The target is a TusA family sulfurtransferase from Reinekea.

Target sequence: MSVHQNHTEQESRLRIDTKTMRCPMPLLKLKMALSQCQVGTCIELEATDAGSKKDIPAYIELTKHRLVEQRDADGVYTFCIIKGE

Starting nanobody, numbered sequentially along the chain: QVQLQESGGGLVQAGGSLRLSCAASGSISKDGLLTWYRQAPGKQREWVATMLDYGLPLYASSVEGRFTLSRDNAKNTVYLQMNSLKPEDTAVYYCNLLERFQWYWGQGTQVTVSS

Predicted complex (target, then binder):
Amino acid sequence: MSVHQNHTEQESRLRIDTKTMRCPMPLLKLKMALSQCQVGTCIELEATDAGSKKDIPAYIELTKHRLVEQRDADGVYTFCIIKGE
Amino acid sequence: QVQLQESGGGLVQAGGSLRLSCAASGSISKDGLLTWYRQAPGKQREWVATMLDYGLPLYASSVEGRFTLSRDNAKNTVYLQMNSLKPEDTAVYYCNLLERFQWYWGQGTQVTVSS
């Protein structure tokens, strides 16, 4: 992944696939990605771990980031989070 | 360089309690995460509990309601209070720190719960 800003102009989202991971790894991967990206970045995270349904929203609620979408489709949970300040 | 020291393990009867401690000897950033894992003989290491930022504890479903995390920021120490212990809780308990993309592990402390 490049740290050069100009190469991400056409896509302002990061995708994180944690479908093979168990709690607490999906949340930890999300936290790491949030620490590395710019304000305004949209992170789309996929998980299959049932604990993520509770843990990710609970964590984001304590931060300045925004959980803007949460879906459950066939046991795949998708979270869309906008990096806040 | 961070070093982790677990303590508080031992032998206890079912229904009893133990308190584990994990003390970190170095500086930990605000983003550092202290986690308890456990590994029973012949089984994979399993997550037990994590102390997140803002003082939010997370627990594995198998221990929720029985185990409680707490943190002493002045001592860089996380405690795992284990109540209503069951023989299934028998394992080596490991403290883990994730700090700046580095994983640090303690040596482990044995918890044995007799029936």

All structures and outcomes here are computed rather than measured, and real binding may differ.

The first round pairs the binder mutations L33A and L56M, giving a large gain in predicted affinity. In CDR2, L56 lies against the target's Y59 and L62, and the longer methionine also reaches D55 and A58 along that helix. In CDR1, A33 keeps leucine's contact with target K31 but gives up L28, which the binder's L98 and W103 pick up. The backbone of binder D31 also gains a hydrogen bond to K31. The credit cannot be divided, and both mutations carry forward.

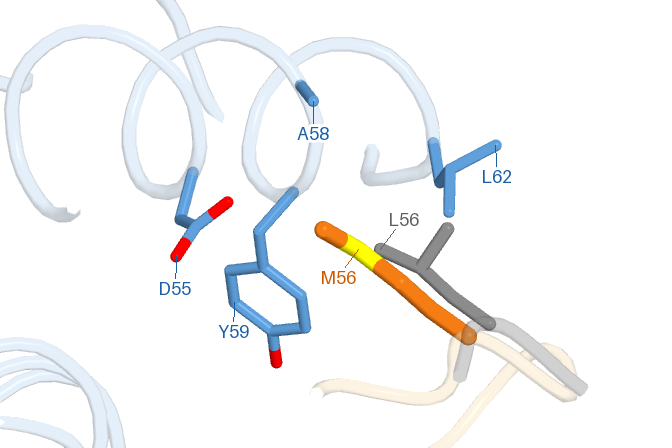
L56M beside target D55, A58, Y59 and L62, with the old side chain gray, the new one orange and target residues blue. Each close-up shows one of several predicted models, with close polar atoms joined by dashes; the text counts only contacts that most of the models share.

Round two puts D53I on the binder, and predicted affinity falls sharply. This CDR2 aspartate forms a salt bridge with target K31 and both touches and hydrogen-bonds to target Y59. Isoleucine can make neither polar interaction, which may be why the variant cannot be placed reliably on the target. D53 stays.

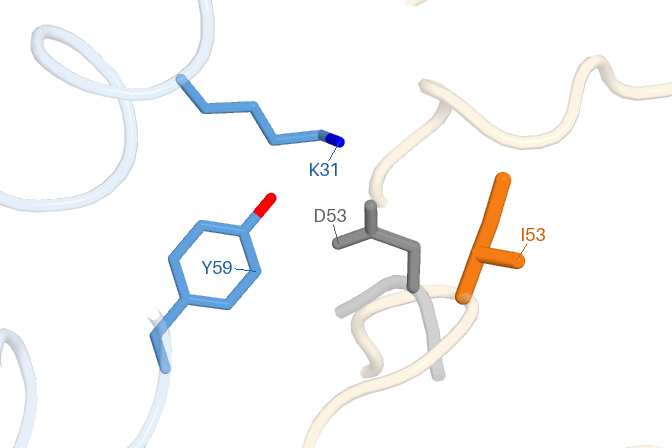
D53I laid onto the earlier design's pose, with target K31 and Y59.

With Y54W and R100T in round three, the binder is expected to hold the target far more loosely. Y54 in CDR2 rests on target L62 and T63, while R100 in CDR3 grazes M32 and S35. Neither replacement finds a steady partner, and binder D53 loses its hold on target Y59. New contacts from binder Y37 to target P24 and from binder F101 to target S35 apparently cannot compensate, and both mutations are dropped.

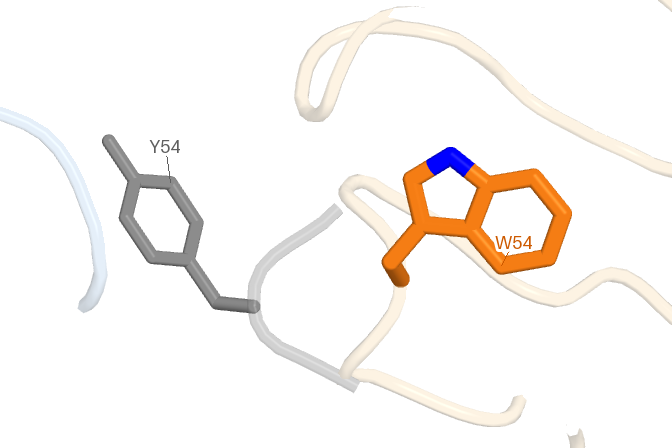
Y54W, with the old binder laid onto the new pose and no target residue near enough to draw.

In round four, F101Q is modelled as a stronger binder than the best design so far. The CDR3 phenylalanine simply leans on target Q36. Glutamine keeps that contact, adds one with M32, and hydrogen-bonds to S35 and the M32 backbone. An amide seems well suited to this partly polar stretch of helix, and it is kept.

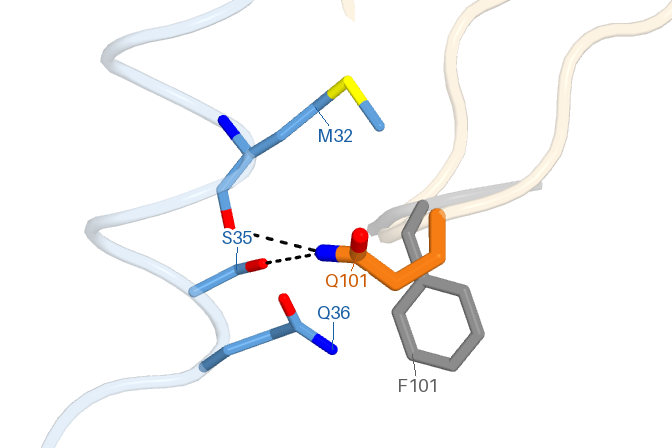
F101Q with target M32, S35 and Q36.

Round five's L52I is predicted to make a poorer binder. Either isomer touches target L27, K31 and Y59 from CDR2, but with isoleucine the binder's nearby Y54 loses target L62 and T63. Branching next to the backbone may nudge the loop out of position. Leucine is retained.

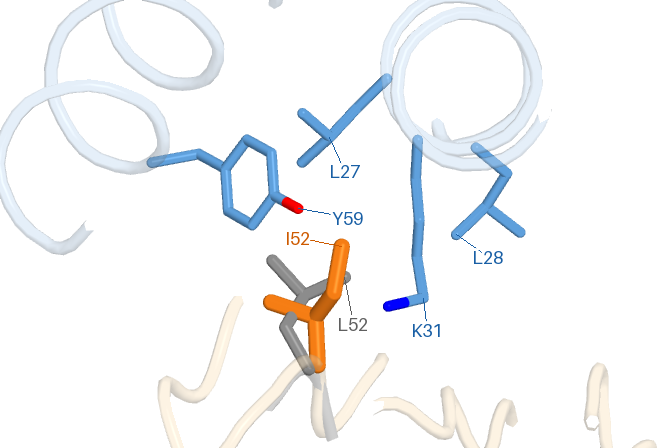
L52I among target L27, L28, K31 and Y59.

What L58I does in round six is leave predicted binding about as it is. Both side chains meet target D55 from CDR2, so the same swap appears easier to absorb here. It is not carried forward.

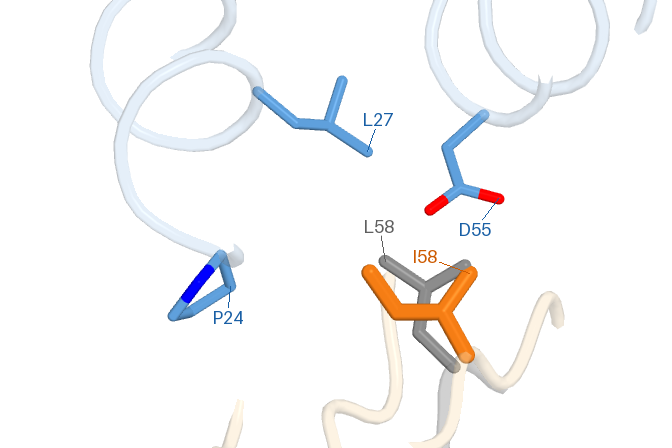
L58I near target P24, L27 and D55.

Round seven, L98F, brings a large loss of predicted affinity. This CDR3 leucine sits against target L28 and M32, whereas phenylalanine keeps only M32. The binder's W103 also loses L28, and its Q101 loses both hydrogen bonds. The ring is probably too bulky for the loop to seat properly, so L98 stays.

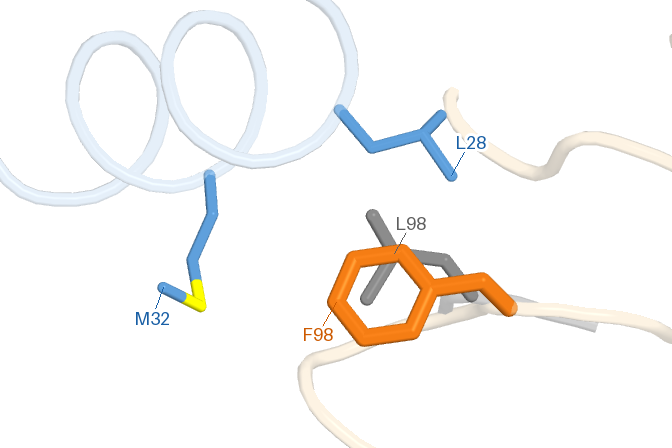
L98F with target L28 and M32.

Round eight introduces R100D, and computed affinity roughly matches the best design so far. Arginine only brushes target M32 and S35, and aspartate makes no lasting contact, which likely explains why reversing the charge matters so little. The mutation is set aside.

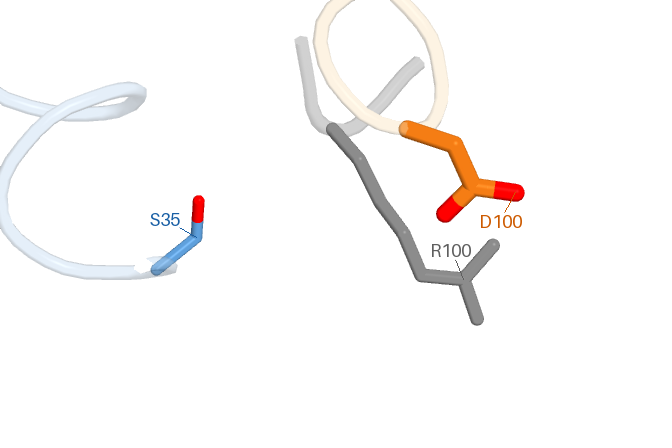
R100D near target S35.

With R100N in round nine, the nanobody is expected to bind much as before. The neutral amide also gives up arginine's faint contacts, again suggesting that they contribute little. Arginine remains.

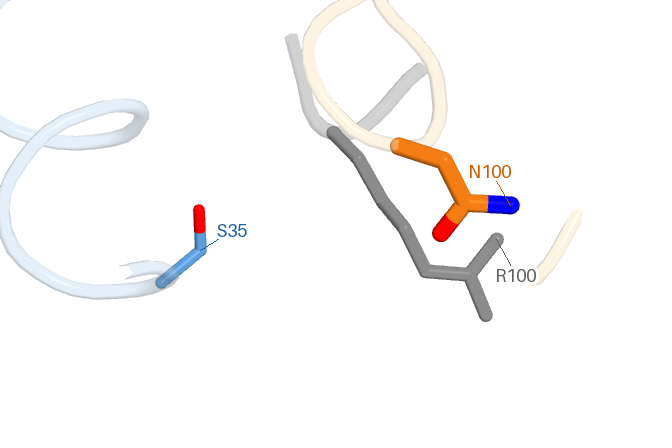
R100N near target S35.

Round ten combines L52Y and L58M, a far weaker binder in the prediction. The two CDR2 leucines cover target L27, K31, Y59 and D55 between them, but the variant has no trustworthy pose from which to read new contacts. Tyrosine's hydroxyl might be hard to accommodate, though the methionine could also be responsible. Neither is kept.

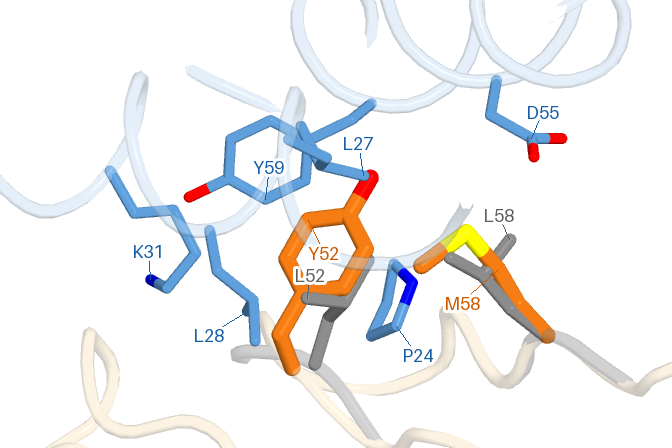
L52Y and L58M laid onto the earlier design's pose, with target P24, L27, L28, K31, D55 and Y59.

Against the best design so far, round eleven's D31L is predicted to leave binding essentially unchanged. The backbone hydrogen bond from this CDR1 position to target K31 disappears, and leucine finds no consistent contact in its place. That bond seems dispensable, but with nothing gained, D31 stays.

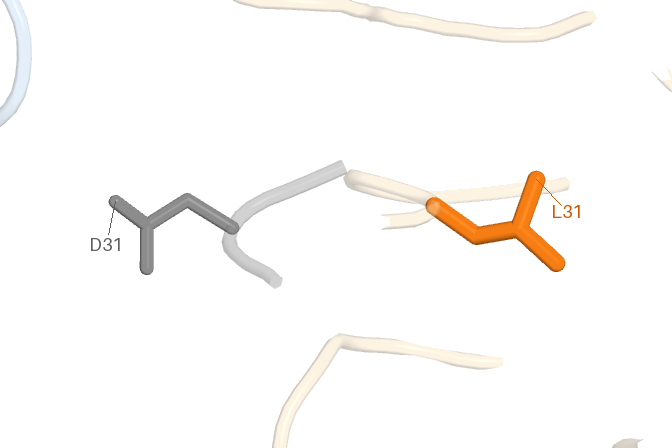
D31L, with the old binder laid onto the new pose and no target residue close enough to show.

The effect of G32N in round twelve is to strengthen predicted binding. Glycine has no stable contact with the target, and asparagine only skims K31. Next door, however, binder D31 trades its backbone hydrogen bond to that lysine for a salt bridge. Replacing a flexible glycine may settle CDR1 into a shape that presents the aspartate better. N32 carries forward.

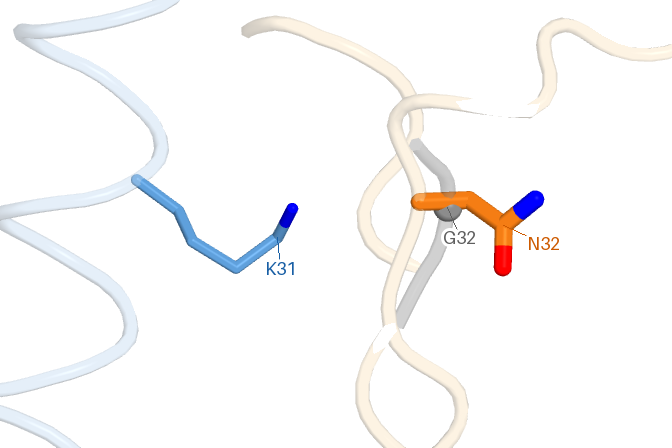
G32N beside target K31.

Round thirteen, Q101Y, comes out about level in predicted affinity. Tyrosine keeps the contact with target Q36 but loses the hydrogen bond to S35, so that bond alone is unlikely to explain glutamine's earlier advantage over phenylalanine. A polar tip, which glutamine and tyrosine share, may be what suits the site. Q101 is retained.

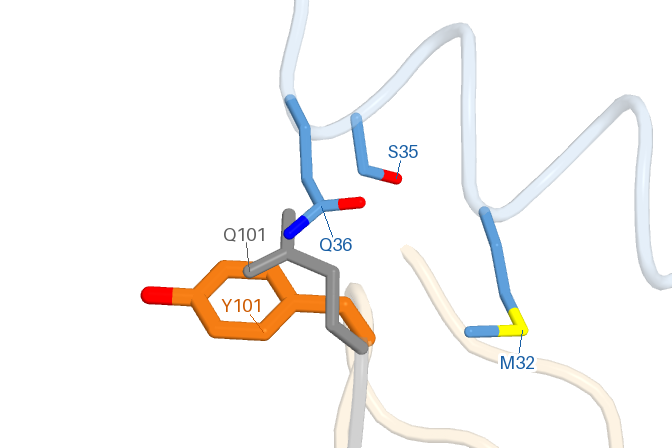
Q101Y with target M32, S35 and Q36.

Round fourteen places A33M on the binder, and modelled affinity drops steeply. Alanine touches only target K31, while methionine also reaches P24 and L28. Meanwhile the binder's L52, Y54 and W103 lose target L27, Y59 and M25, respectively. A long side chain here plausibly props the surfaces apart, which would also fit round one's gain when leucine is removed. Alanine stays.

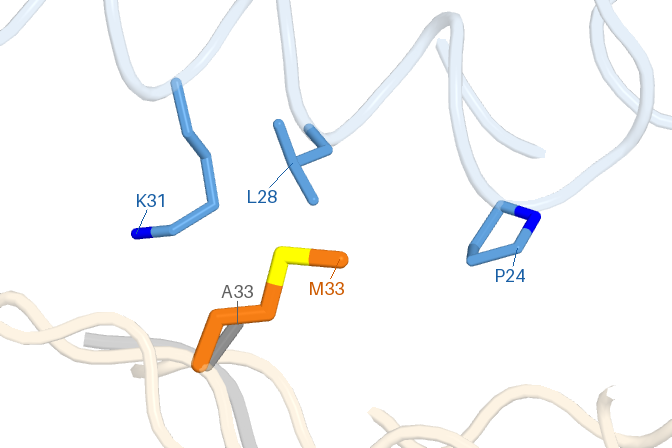
A33M among target P24, L28 and K31.

Once N32A and M56F are made in round fifteen, the binder is predicted to hold the target more loosely. A32 loses the light touch on target K31, and binder D31 reverts from the salt bridge to its backbone hydrogen bond. F56 keeps target A58, Y59 and L62 but misses D55, and binder Y54 slips off Y59. Either mutation could account for the decline, and both are discarded.

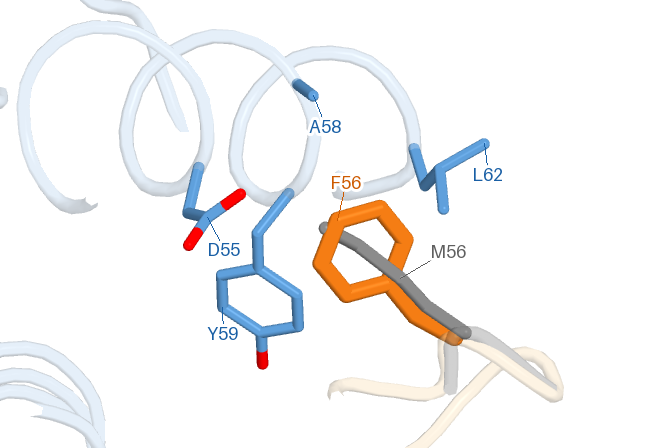
M56F beside target D55, A58, Y59 and L62.

In round sixteen, R100T with W103F is computed to be about as effective as the best design so far. Threonine grazes target M32 and S35 just as arginine does. Further along CDR3, W103 spans target M25, L28 and M32, while phenylalanine reaches only M32, and the contacts do not explain why this costs so little. Neither is adopted, but the tolerance of T100 points to Y54W as the likelier cause of round three's loss.

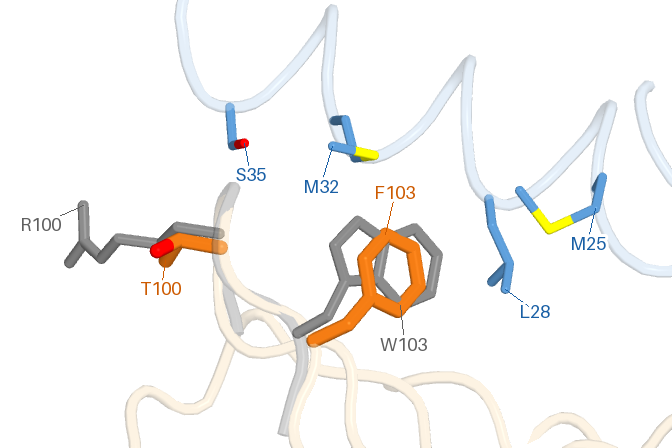
W103F and R100T with target M25, L28, M32 and S35.

What L52F does in round seventeen is leave predicted binding roughly where it stands. The ring keeps leucine's contacts with target L27 and Y59 and adds L28, while binder M56 loses target D55, perhaps an even trade. Since an aromatic ring fits here, size alone probably does not explain round ten. L52 remains.

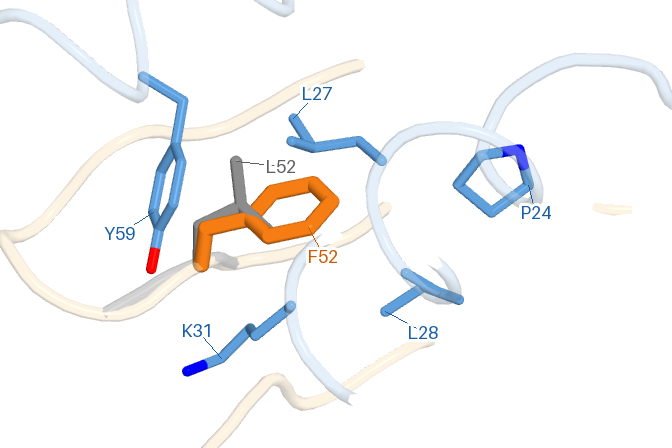
L52F among target P24, L27, L28, K31 and Y59.

The best design overall carries G32N, L33A, L56M and F101Q. Its interface is modelled with confidence, and it is predicted to bind far better than the starting nanobody.

Final sequence: QVQLQESGGGLVQAGGSLRLSCAASGSISKDNALTWYRQAPGKQREWVATMLDYGMPLYASSVEGRFTLSRDNAKNTVYLQMNSLKPEDTAVYYCNLLERQQWYWGQGTQVTVSS

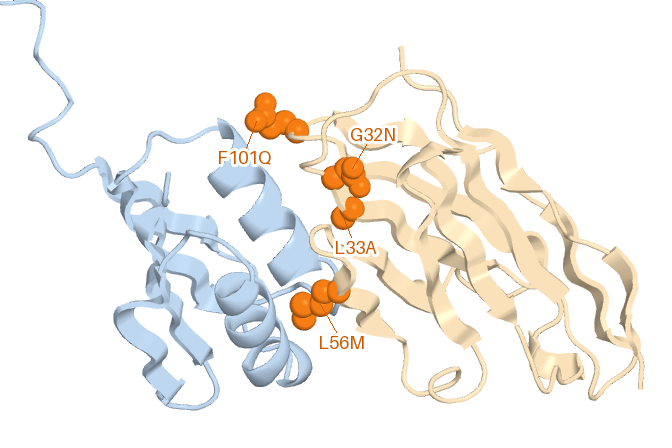
The whole final complex, with the target pale blue, the binder pale orange and side chains that differ from the start as orange spheres.

The predictions favor a binder that meets the target's K31 with acidic side chains and covers the surrounding helices with closely fitted hydrophobic ones. Binder D53 looks like the key polar anchor, linking target K31 and Y59. Binder D31 also pairs with that lysine when asparagine sits at 32, and position 33 does best kept small.

On the target helix bearing Y59 and L62, the favored binder residues are tyrosine at 54 and a flexible methionine at 56, supported by leucine or phenylalanine at 52 and leucine or isoleucine at 58. On the helix bearing L28 and M32, they are leucine at 98, an aromatic at 103 and a polar-tipped glutamine or tyrosine at 101. The binder's framework W47 covers target C23 and P24 but is never varied, while its position 100 tolerates either charge or none.

The predictions argue against a hydrophobic replacement for binder D53, a long side chain at 33, an aromatic ring at 98, branching near the backbone at 52 and, less certainly, tryptophan at 54. Extra contacts at one position seem to be worth little if they cost the neighboring residues theirs.